Biochemist: The target is a PqqD family protein of the HPr-rel-A system from Rubrivivax, possibly just one domain of it. Where does our minibinder sit?

Structural biologist: Mainly on the target's strands and their adjoining loops, a surface mixing hydrophobic and charged side chains. Every structure and binding effect here is a computer prediction, not a measurement.

Biochemist: The target sequence is: MLWMLAPRPAVLLRTWDDDASGIAYDDRNGDTFVLGPLALELITMLHEGGARAPEALLAELARGLGGQAPATLAADIEAELARLSERGLVLSLPST

The 85-residue starting binder is: SLLKTEALAEIIIEGEPPRSAWFLVDVERTENGHLVAWFKPVDPSEVPVSAFAGRAEVSEDGTRVRTTLYDEDGARIIITPNVRR

A model of the two together, with the target as the first chain:
């Protein structure tokens, strides 16, 4: 399974330099929601690297955190990707 | 963006007196033709709201921008930046 950014973004993002969180706005229905730092980092990785397996996202995040990666990181990534998918920010694709 | 400024905005929360606070305000038109306003308090300790976004409405004479949102209890919040020319 690969994850990628949604190719037709109905959701707009805004961040500010002094805040680790961001705000998403869904232009289909006017809904807004908060994106935490993990969500923003995952979005950045998919934007820069294209479609990625969850194991590749985990490996890159764990390497960047060094020995400080939480034991729950794999589960946190999966939960966050599921939330982002429900909100239309990411899609899952079958791997070939 | 159509507007990007600091503005003093009136905040109307149901059941509370009106108050004013400074916001960083950014208004843009989306690809679907809607207006979205992005608000961030200049001093978050002075207001009961954090950064937010919402569908914006422009007055009939084009001089005022108004954004409506709802807090976690369902109380209506109307924010009207003072951007008169």
């Amino acid at each position: 399974m690969l994850w990628m950014l949604a190719p037709r973004p109905a959701v707009l993002l805004r961040t500010w330099d002094d805040d680790a969180s961001g705000i998403a706005y869904d232009d289909r229905n006017g809904d807004t929601f908060v994106l935490g730092p993990l969500a923003l980092e995952l979005i950045t990785m998919l934007h820069e690297g294209g479609a990625r397996a969850p194991e590749a996202l985990l490996a890159e995040l764990a390497r960047g955190l060094g020995g400080q990666a939480p034991a729950t990181l794999a589960a946190d990534i999966e939960a966050e990707l599921a939330r982002l998918s429900e909100r239309g920010l990411v899609l899952s694709l079958p791997s070939t | 963006s159509l507007l990007k400024t600091e503005a003093l905005a009136e905040i109307i929360i149901e059941g509370e007196p009106p108050r004013s606070a400074w916001f960083l305000v950014d208004v843009e038109r989306t690809e679907n033709g809607h207006l979205v306003a992005w608000f961030k308090p200049v001093d978050p300790s002075e207001v009961p709201v954090s950064a937010f976004a919402g569908r914006a409405e422009v007055s009939e004479d084009g001089t005022r921008v108004r954004t409506t949102l709802y807090d976690e209890d369902g109380a209506r919040i109307i924010i009207t930046p003072n951007v008169r020319r």

What holds them together?

Structural biologist: Binder Trp38 and Val36 cover a hydrophobic patch around target Tyr25. Binder Thr30, Asn32, His34 and Arg55 hydrogen-bond to target Asp27, while binder Asp26 and Glu28 pair with target Arg14. Binder Lys40 and Ala51 lie against target Trp16.

Biochemist: Take the binder substitutions N32Q, H34K and V36A together. Good idea or bad idea?

Structural biologist: Predicted binding drops sharply. Binder Asn32, in a loop, and His34, on strand 3, hydrogen-bond to target Asp27, and Val36 rests on target Tyr25. With all three replaced, no reliable binding arrangement emerges, and I can't apportion the blame.

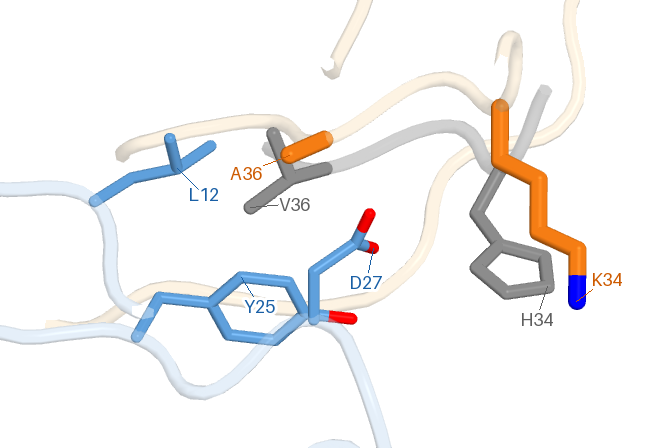
V36A and H34K near target Leu12, Tyr25 and Asp27, with old side chains gray, new ones orange and target residues blue. The close-ups each come from a single predicted structure, whose polar contacts are dashed; the text follows the consensus of the predictions, so the two can differ.

Biochemist: Assess whether W38Y damages binding.

Structural biologist: It does, in the prediction. Binder Trp38, on strand 3, spans target Leu12, Arg14, Ile23 and Tyr25. The tyrosine candidate has no dependable pose, perhaps because a smaller, more polar ring covers that patch poorly.

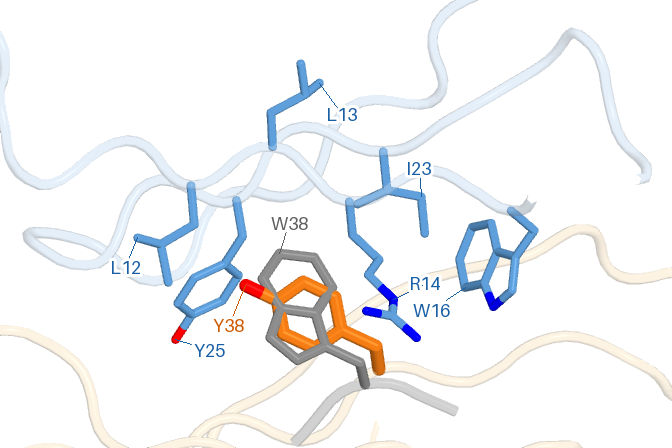
W38Y with target Leu12, Arg14, Ile23 and Tyr25.

Biochemist: Does H34K alone enhance binding?

Structural biologist: No, it reduces predicted binding and leaves the docking uncertain. Lysine could complement target Asp27 in charge, but binder His34 both hydrogen-bonds to it and packs against it. A flexible chain probably reproduces that fit badly.

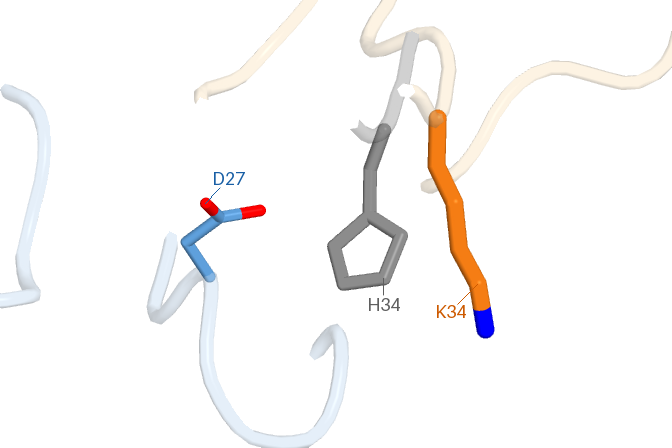
H34K beside target Asp27.

Biochemist: Are D26Y, A51D and F52L likely to make the binder stickier?

Structural biologist: No, likely far less sticky, with no convincing complex predicted. Binder Asp26, on strand 2, gives up the charge that pairs with target Arg14, and loop residue Ala51, against target Trp16, turns acidic. Binder Phe52 only grazes target Ile23 beforehand. Any of these could contribute.

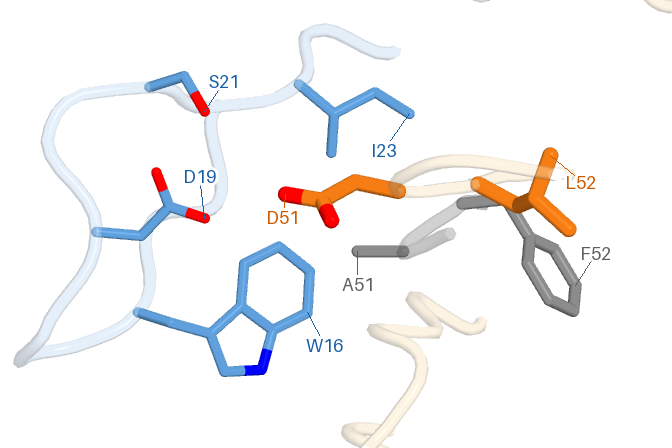
A51D and F52L near target Trp16, Asp19, Ser21 and Ile23.

Biochemist: Is H34R a good idea?

Structural biologist: Predicted binding falls, and the pose is unresolved. Arginine, like lysine, fails to replace binder His34 at target Asp27, suggesting that the compact ring matters more than positive charge.

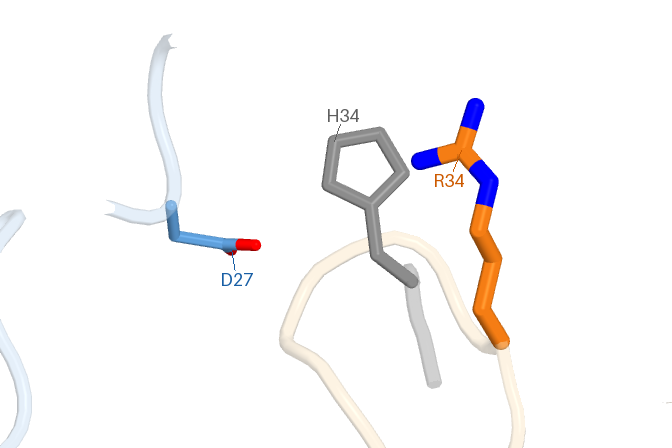
H34R beside target Asp27, with the candidate overlaid on the earlier design's pose.

Biochemist: Assess whether N32H, H34R and A53N together damage binding.

Structural biologist: They do, severely, and no trustworthy pose is predicted. Two hydrogen-bond partners of target Asp27 change, along with binder Ala53, on strand 4, which brushes target Ile23, Tyr25 and Thr32. H34R is unfavorable alone; the others may compound it.

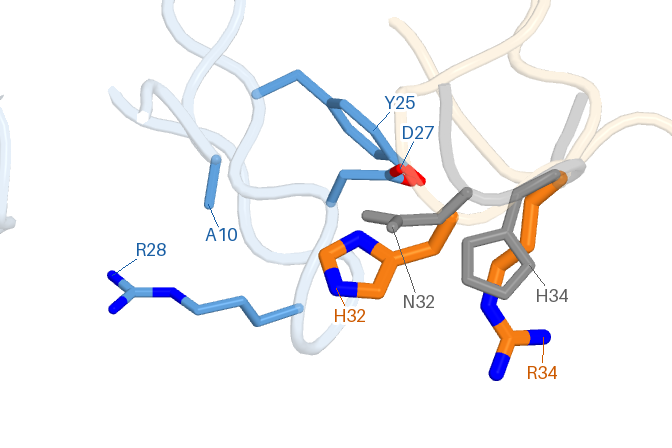
H34R and N32H near target Ala10, Tyr25, Asp27 and Arg28, superimposed on the earlier design's pose.

Biochemist: Does V36Y with K40V enhance binding?

Structural biologist: No, it greatly reduces predicted binding, leaving no settled complex. Tyrosine may crowd the spot where binder Val36 meets target Tyr25. Further along strand 3, valine cannot reproduce binder Lys40's salt bridge to target Asp18 and has less reach toward target Trp16.

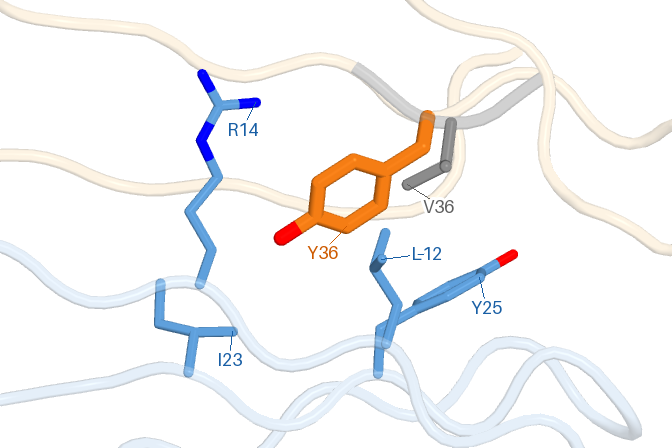
V36Y among target Leu12, Arg14, Ile23 and Tyr25.

Biochemist: Are E28I, N32Q and A53G likely to make it stickier?

Structural biologist: No, predicted binding is about unchanged. Binder position 28, on strand 2, trades its salt bridge with target Arg14 for a glancing contact with Leu12, and binder Lys4 now sits near that like-charged arginine. Binder Gln32 only skims target Ala10 and Asp27, and Gly53 skims target Ile23 and Thr32. The lost polar contacts seem dispensable, but the starting design remains the running best.

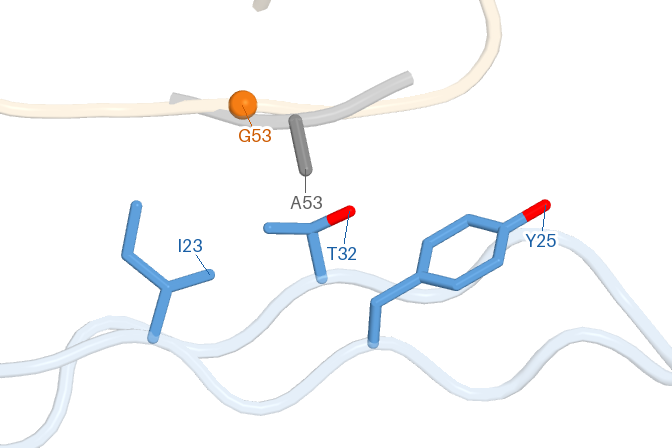
A53G near target Ile23, Tyr25 and Thr32.

Biochemist: Good idea or bad idea, T30S?

Structural biologist: Modelled binding drops, and the placement becomes doubtful. Binder Thr30, on strand 2, hydrogen-bonds to target Asp27 and packs against it and Leu12. Serine keeps the hydroxyl, so the missing methyl probably matters, for packing or for strand stability.

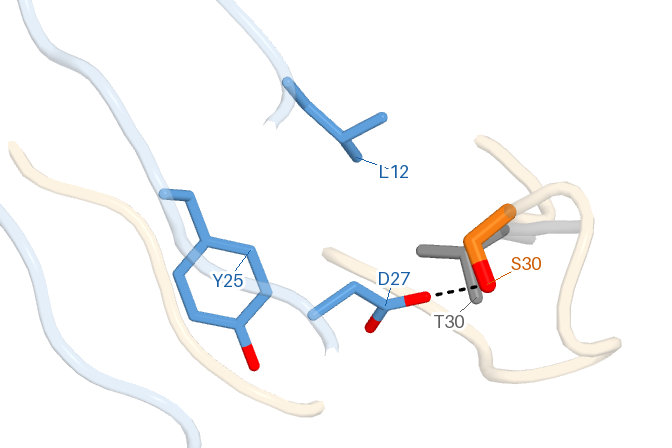
T30S with target Leu12, Tyr25 and Asp27.

Biochemist: Assess whether A53K damages binding.

Structural biologist: It does; predicted binding suffers, with no clear pose. Binder Ala53 lightly meets target Ile23, Tyr25 and Thr32. Since glycine is tolerated in combination, I suspect this largely nonpolar spot has little room for a long, charged chain.

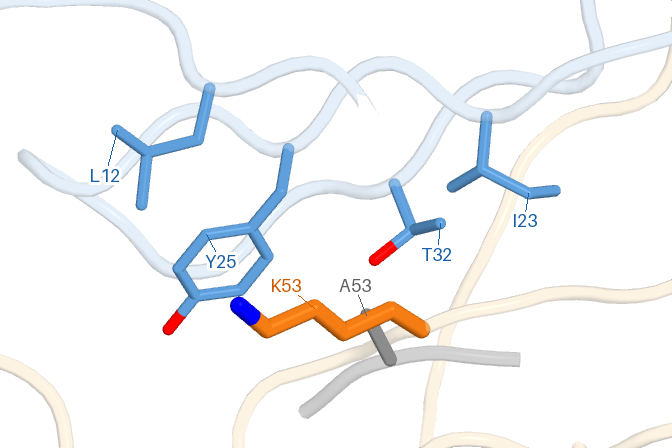
A53K near target Leu12, Ile23, Tyr25 and Thr32.

Biochemist: Do E28M, V36N and A51L enhance binding?

Structural biologist: No, the computed loss is large, and the docking unreliable. Besides removing a salt bridge to target Arg14, they put a polar group where binder Val36 meets target Tyr25 and add bulk beside target Trp16. That bridge appears expendable, so I suspect the latter two.

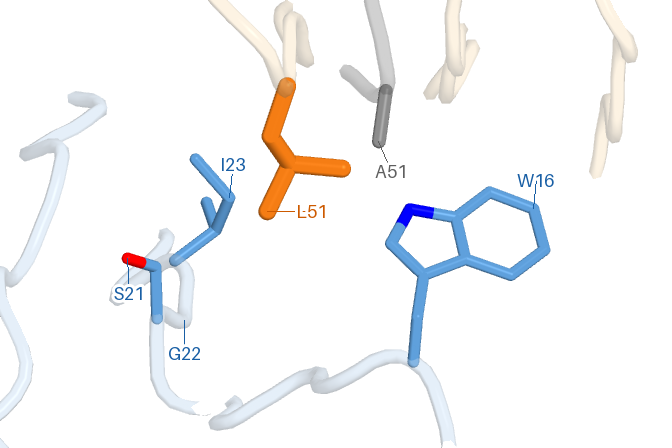
A51L near target Trp16, Ser21 and Ile23.

Biochemist: Is D26E with R55H likely to be stickier?

Structural biologist: No, expect about the same binding. Binder Glu26 preserves the salt bridge to target Arg14. On strand 4, His55 loses arginine's hydrogen bonds to target Tyr25 and the Asp27 backbone, but binder Ala53 now packs against Tyr25, possibly compensating. Neither substitution is kept.

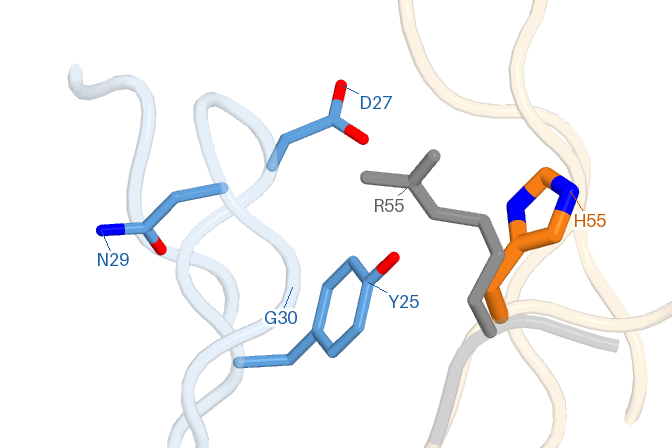
R55H near target Tyr25, Asp27, Asn29 and Gly30.

Biochemist: Are K40H, A53M and R55W a good idea?

Structural biologist: Predicted binding plunges, and no credible complex forms. Histidine is a poor substitute for binder Lys40's salt bridge to target Asp18, while positions 53 and 55 both gain bulk near target Tyr25. Crowding is plausible, though no substitution is isolated.

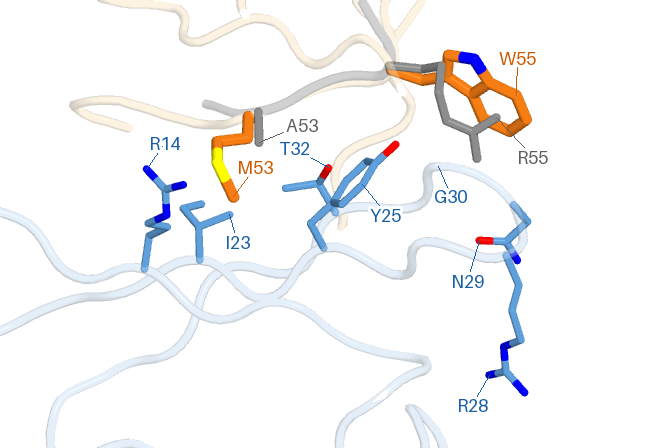
R55W and A53M near target Ile23, Tyr25, Asn29 and Thr32.

Biochemist: Assess whether E28D damages binding.

Structural biologist: It doesn't; predicted binding is stable. The shorter acid loses its hold on target Arg14, and binder Lys4 again lies near that arginine, so this bridge apparently adds little. The running best stays.

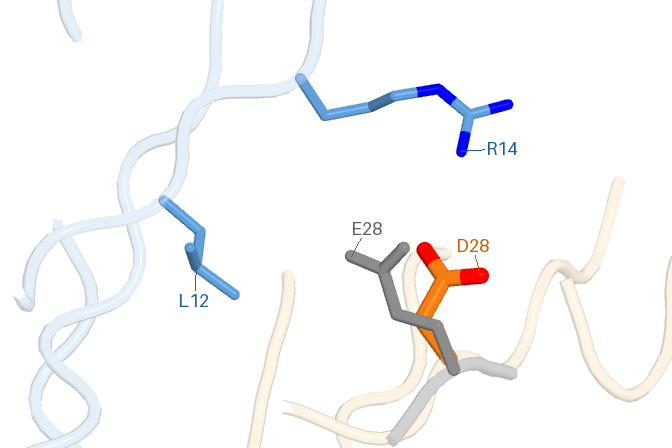
E28D beside target Leu12 and Arg14.

Biochemist: Does Y70E enhance binding?

Structural biologist: Yes, it enhances predicted binding and becomes the running best. Neither tyrosine nor glutamate at this position on binder strand 6 touches the target consistently here, so contacts don't explain the gain.

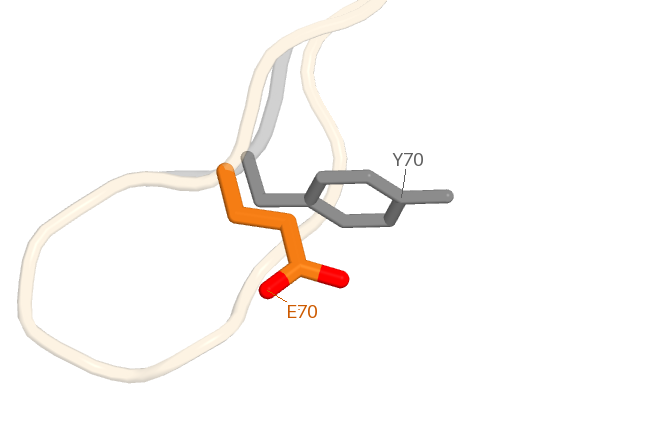
Y70E, with no target residue close enough to draw.

Biochemist: On that background, are E31Q, H34Y and R55F likely to make it stickier?

Structural biologist: No, likely much less sticky, and the predicted pose is uncertain. Binder loop residue Glu31 has no lasting contact, but His34 and Arg55 both hydrogen-bond to target Asp27, and Arg55 now adds a salt bridge. Two large aromatic rings probably disrupt that polar cluster.

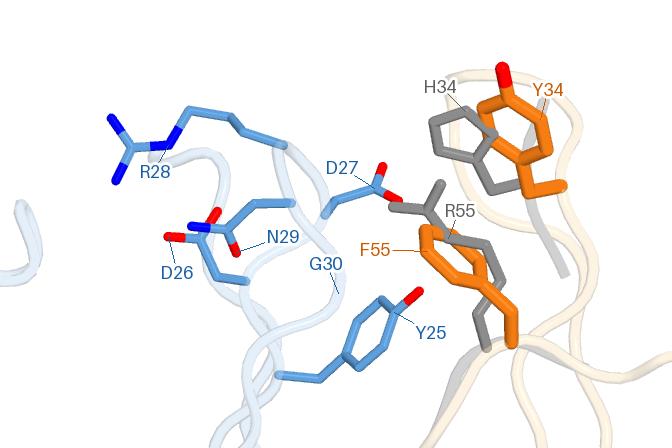
R55F and H34Y near target Tyr25, Asp27, Arg28 and Asn29.

Biochemist: Good idea or bad idea, W22R, I77K and P81V?

Structural biologist: Predicted affinity rises greatly, giving a new running best. These positions, on binder strands 2 and 7, make no persistent target contact before or after. Elsewhere, binder Ala51, Phe52 and Ala53 gain packing on target Ile23, Thr32 and Tyr25 respectively, while binder Thr30 leaves target Leu12 and Arg55 loses its hydrogen bond to target Tyr25. The effect may be indirect, through the binder's fold, and I can't credit any one substitution.

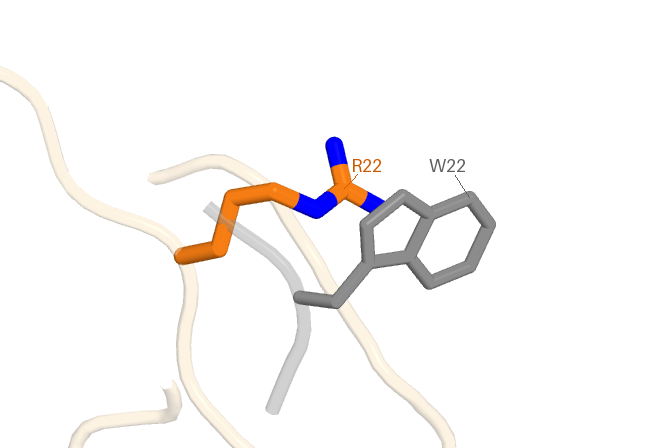
W22R, with no target residue near enough to show.

Biochemist: Assess whether adding K40R and L69F damages binding.

Structural biologist: It doesn't; predicted binding improves, and both join the running best. Binder Arg40 keeps target Trp16 and Asp18 but loses a salt bridge that lysine makes to Asp19 in this background. On strand 6, binder Leu69 packs on target Thr32, whereas Phe69 also reaches Ile23 and Val34, although binder Phe52 no longer packs on Thr32. Broader hydrophobic coverage could explain the gain, but the substitutions aren't separated.

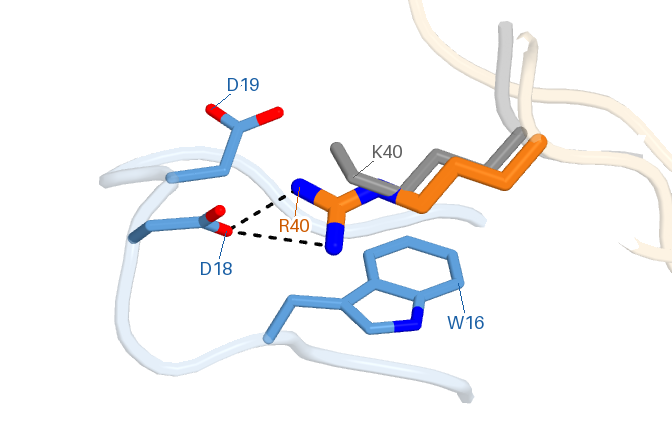
K40R with target Trp16, Asp18 and Asp19.

Biochemist: Do W38D and E72L enhance binding?

Structural biologist: No, predicted binding collapses, without a believable pose. Aspartate replaces binder Trp38's broad cover of target Leu12, Leu13, Arg14, Ile23 and Tyr25 with a small charged group, probably a costly exchange. Binder loop residue Glu72 packs on target Val34 and Gly36 and hydrogen-bonds to the latter's backbone, so its replacement may hurt too.

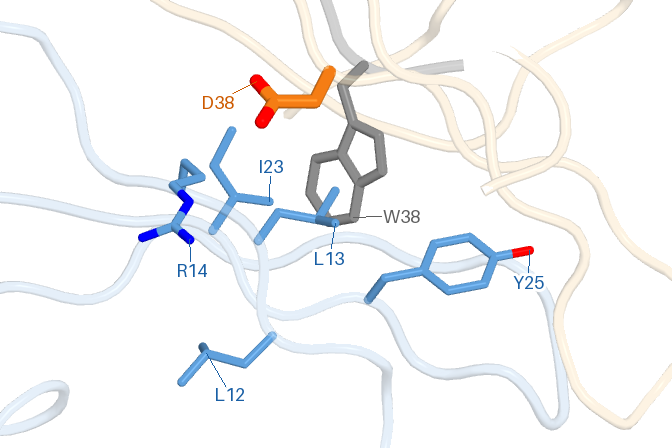
W38D among target Leu12, Leu13, Arg14, Ile23 and Tyr25.

Biochemist: Which design is best overall?

Structural biologist: The one carrying W22R, K40R, L69F, Y70E, I77K and P81V, with a confidently modelled interface and far better predicted binding than the start. Its sequence is: SLLKTEALAEIIIEGEPPRSARFLVDVERTENGHLVAWFRPVDPSEVPVSAFAGRAEVSEDGTRVRTTFEDEDGARKIITVNVRR

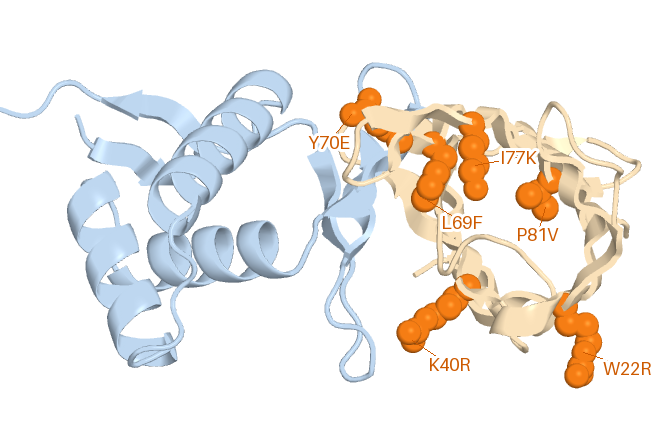
The final complex, with the target pale blue, the binder pale orange and side chains differing from the start as orange spheres.

Biochemist: So what does this target want from a binder?

Structural biologist: The predictions favor tryptophan at binder position 38 over the hydrophobic patch, with Val36 and small residues at 51 and 53 nearby. Around target Asp27 they favor binder Thr30 and His34; Asn32 and Arg55 seem more negotiable. An acid at binder 26 pairs with target Arg14, and a long basic residue at 40 serves target Trp16 and Asp18, though neither is tested alone.

In the final model, binder strand 6 also pairs backbone to backbone with target Thr32 and Val34. There, binder Phe69 supplies hydrophobic packing, Glu70 now meets target Phe33 and forms a salt bridge with Arg87, and Glu72 contacts target Gly36.

The predictions argue against shrinking binder Trp38 or Thr30, replacing His34 with a long cation, or putting lysine at 53. They also favor looking beyond the interface, since the largest computed gain comes from positions without steady target contact.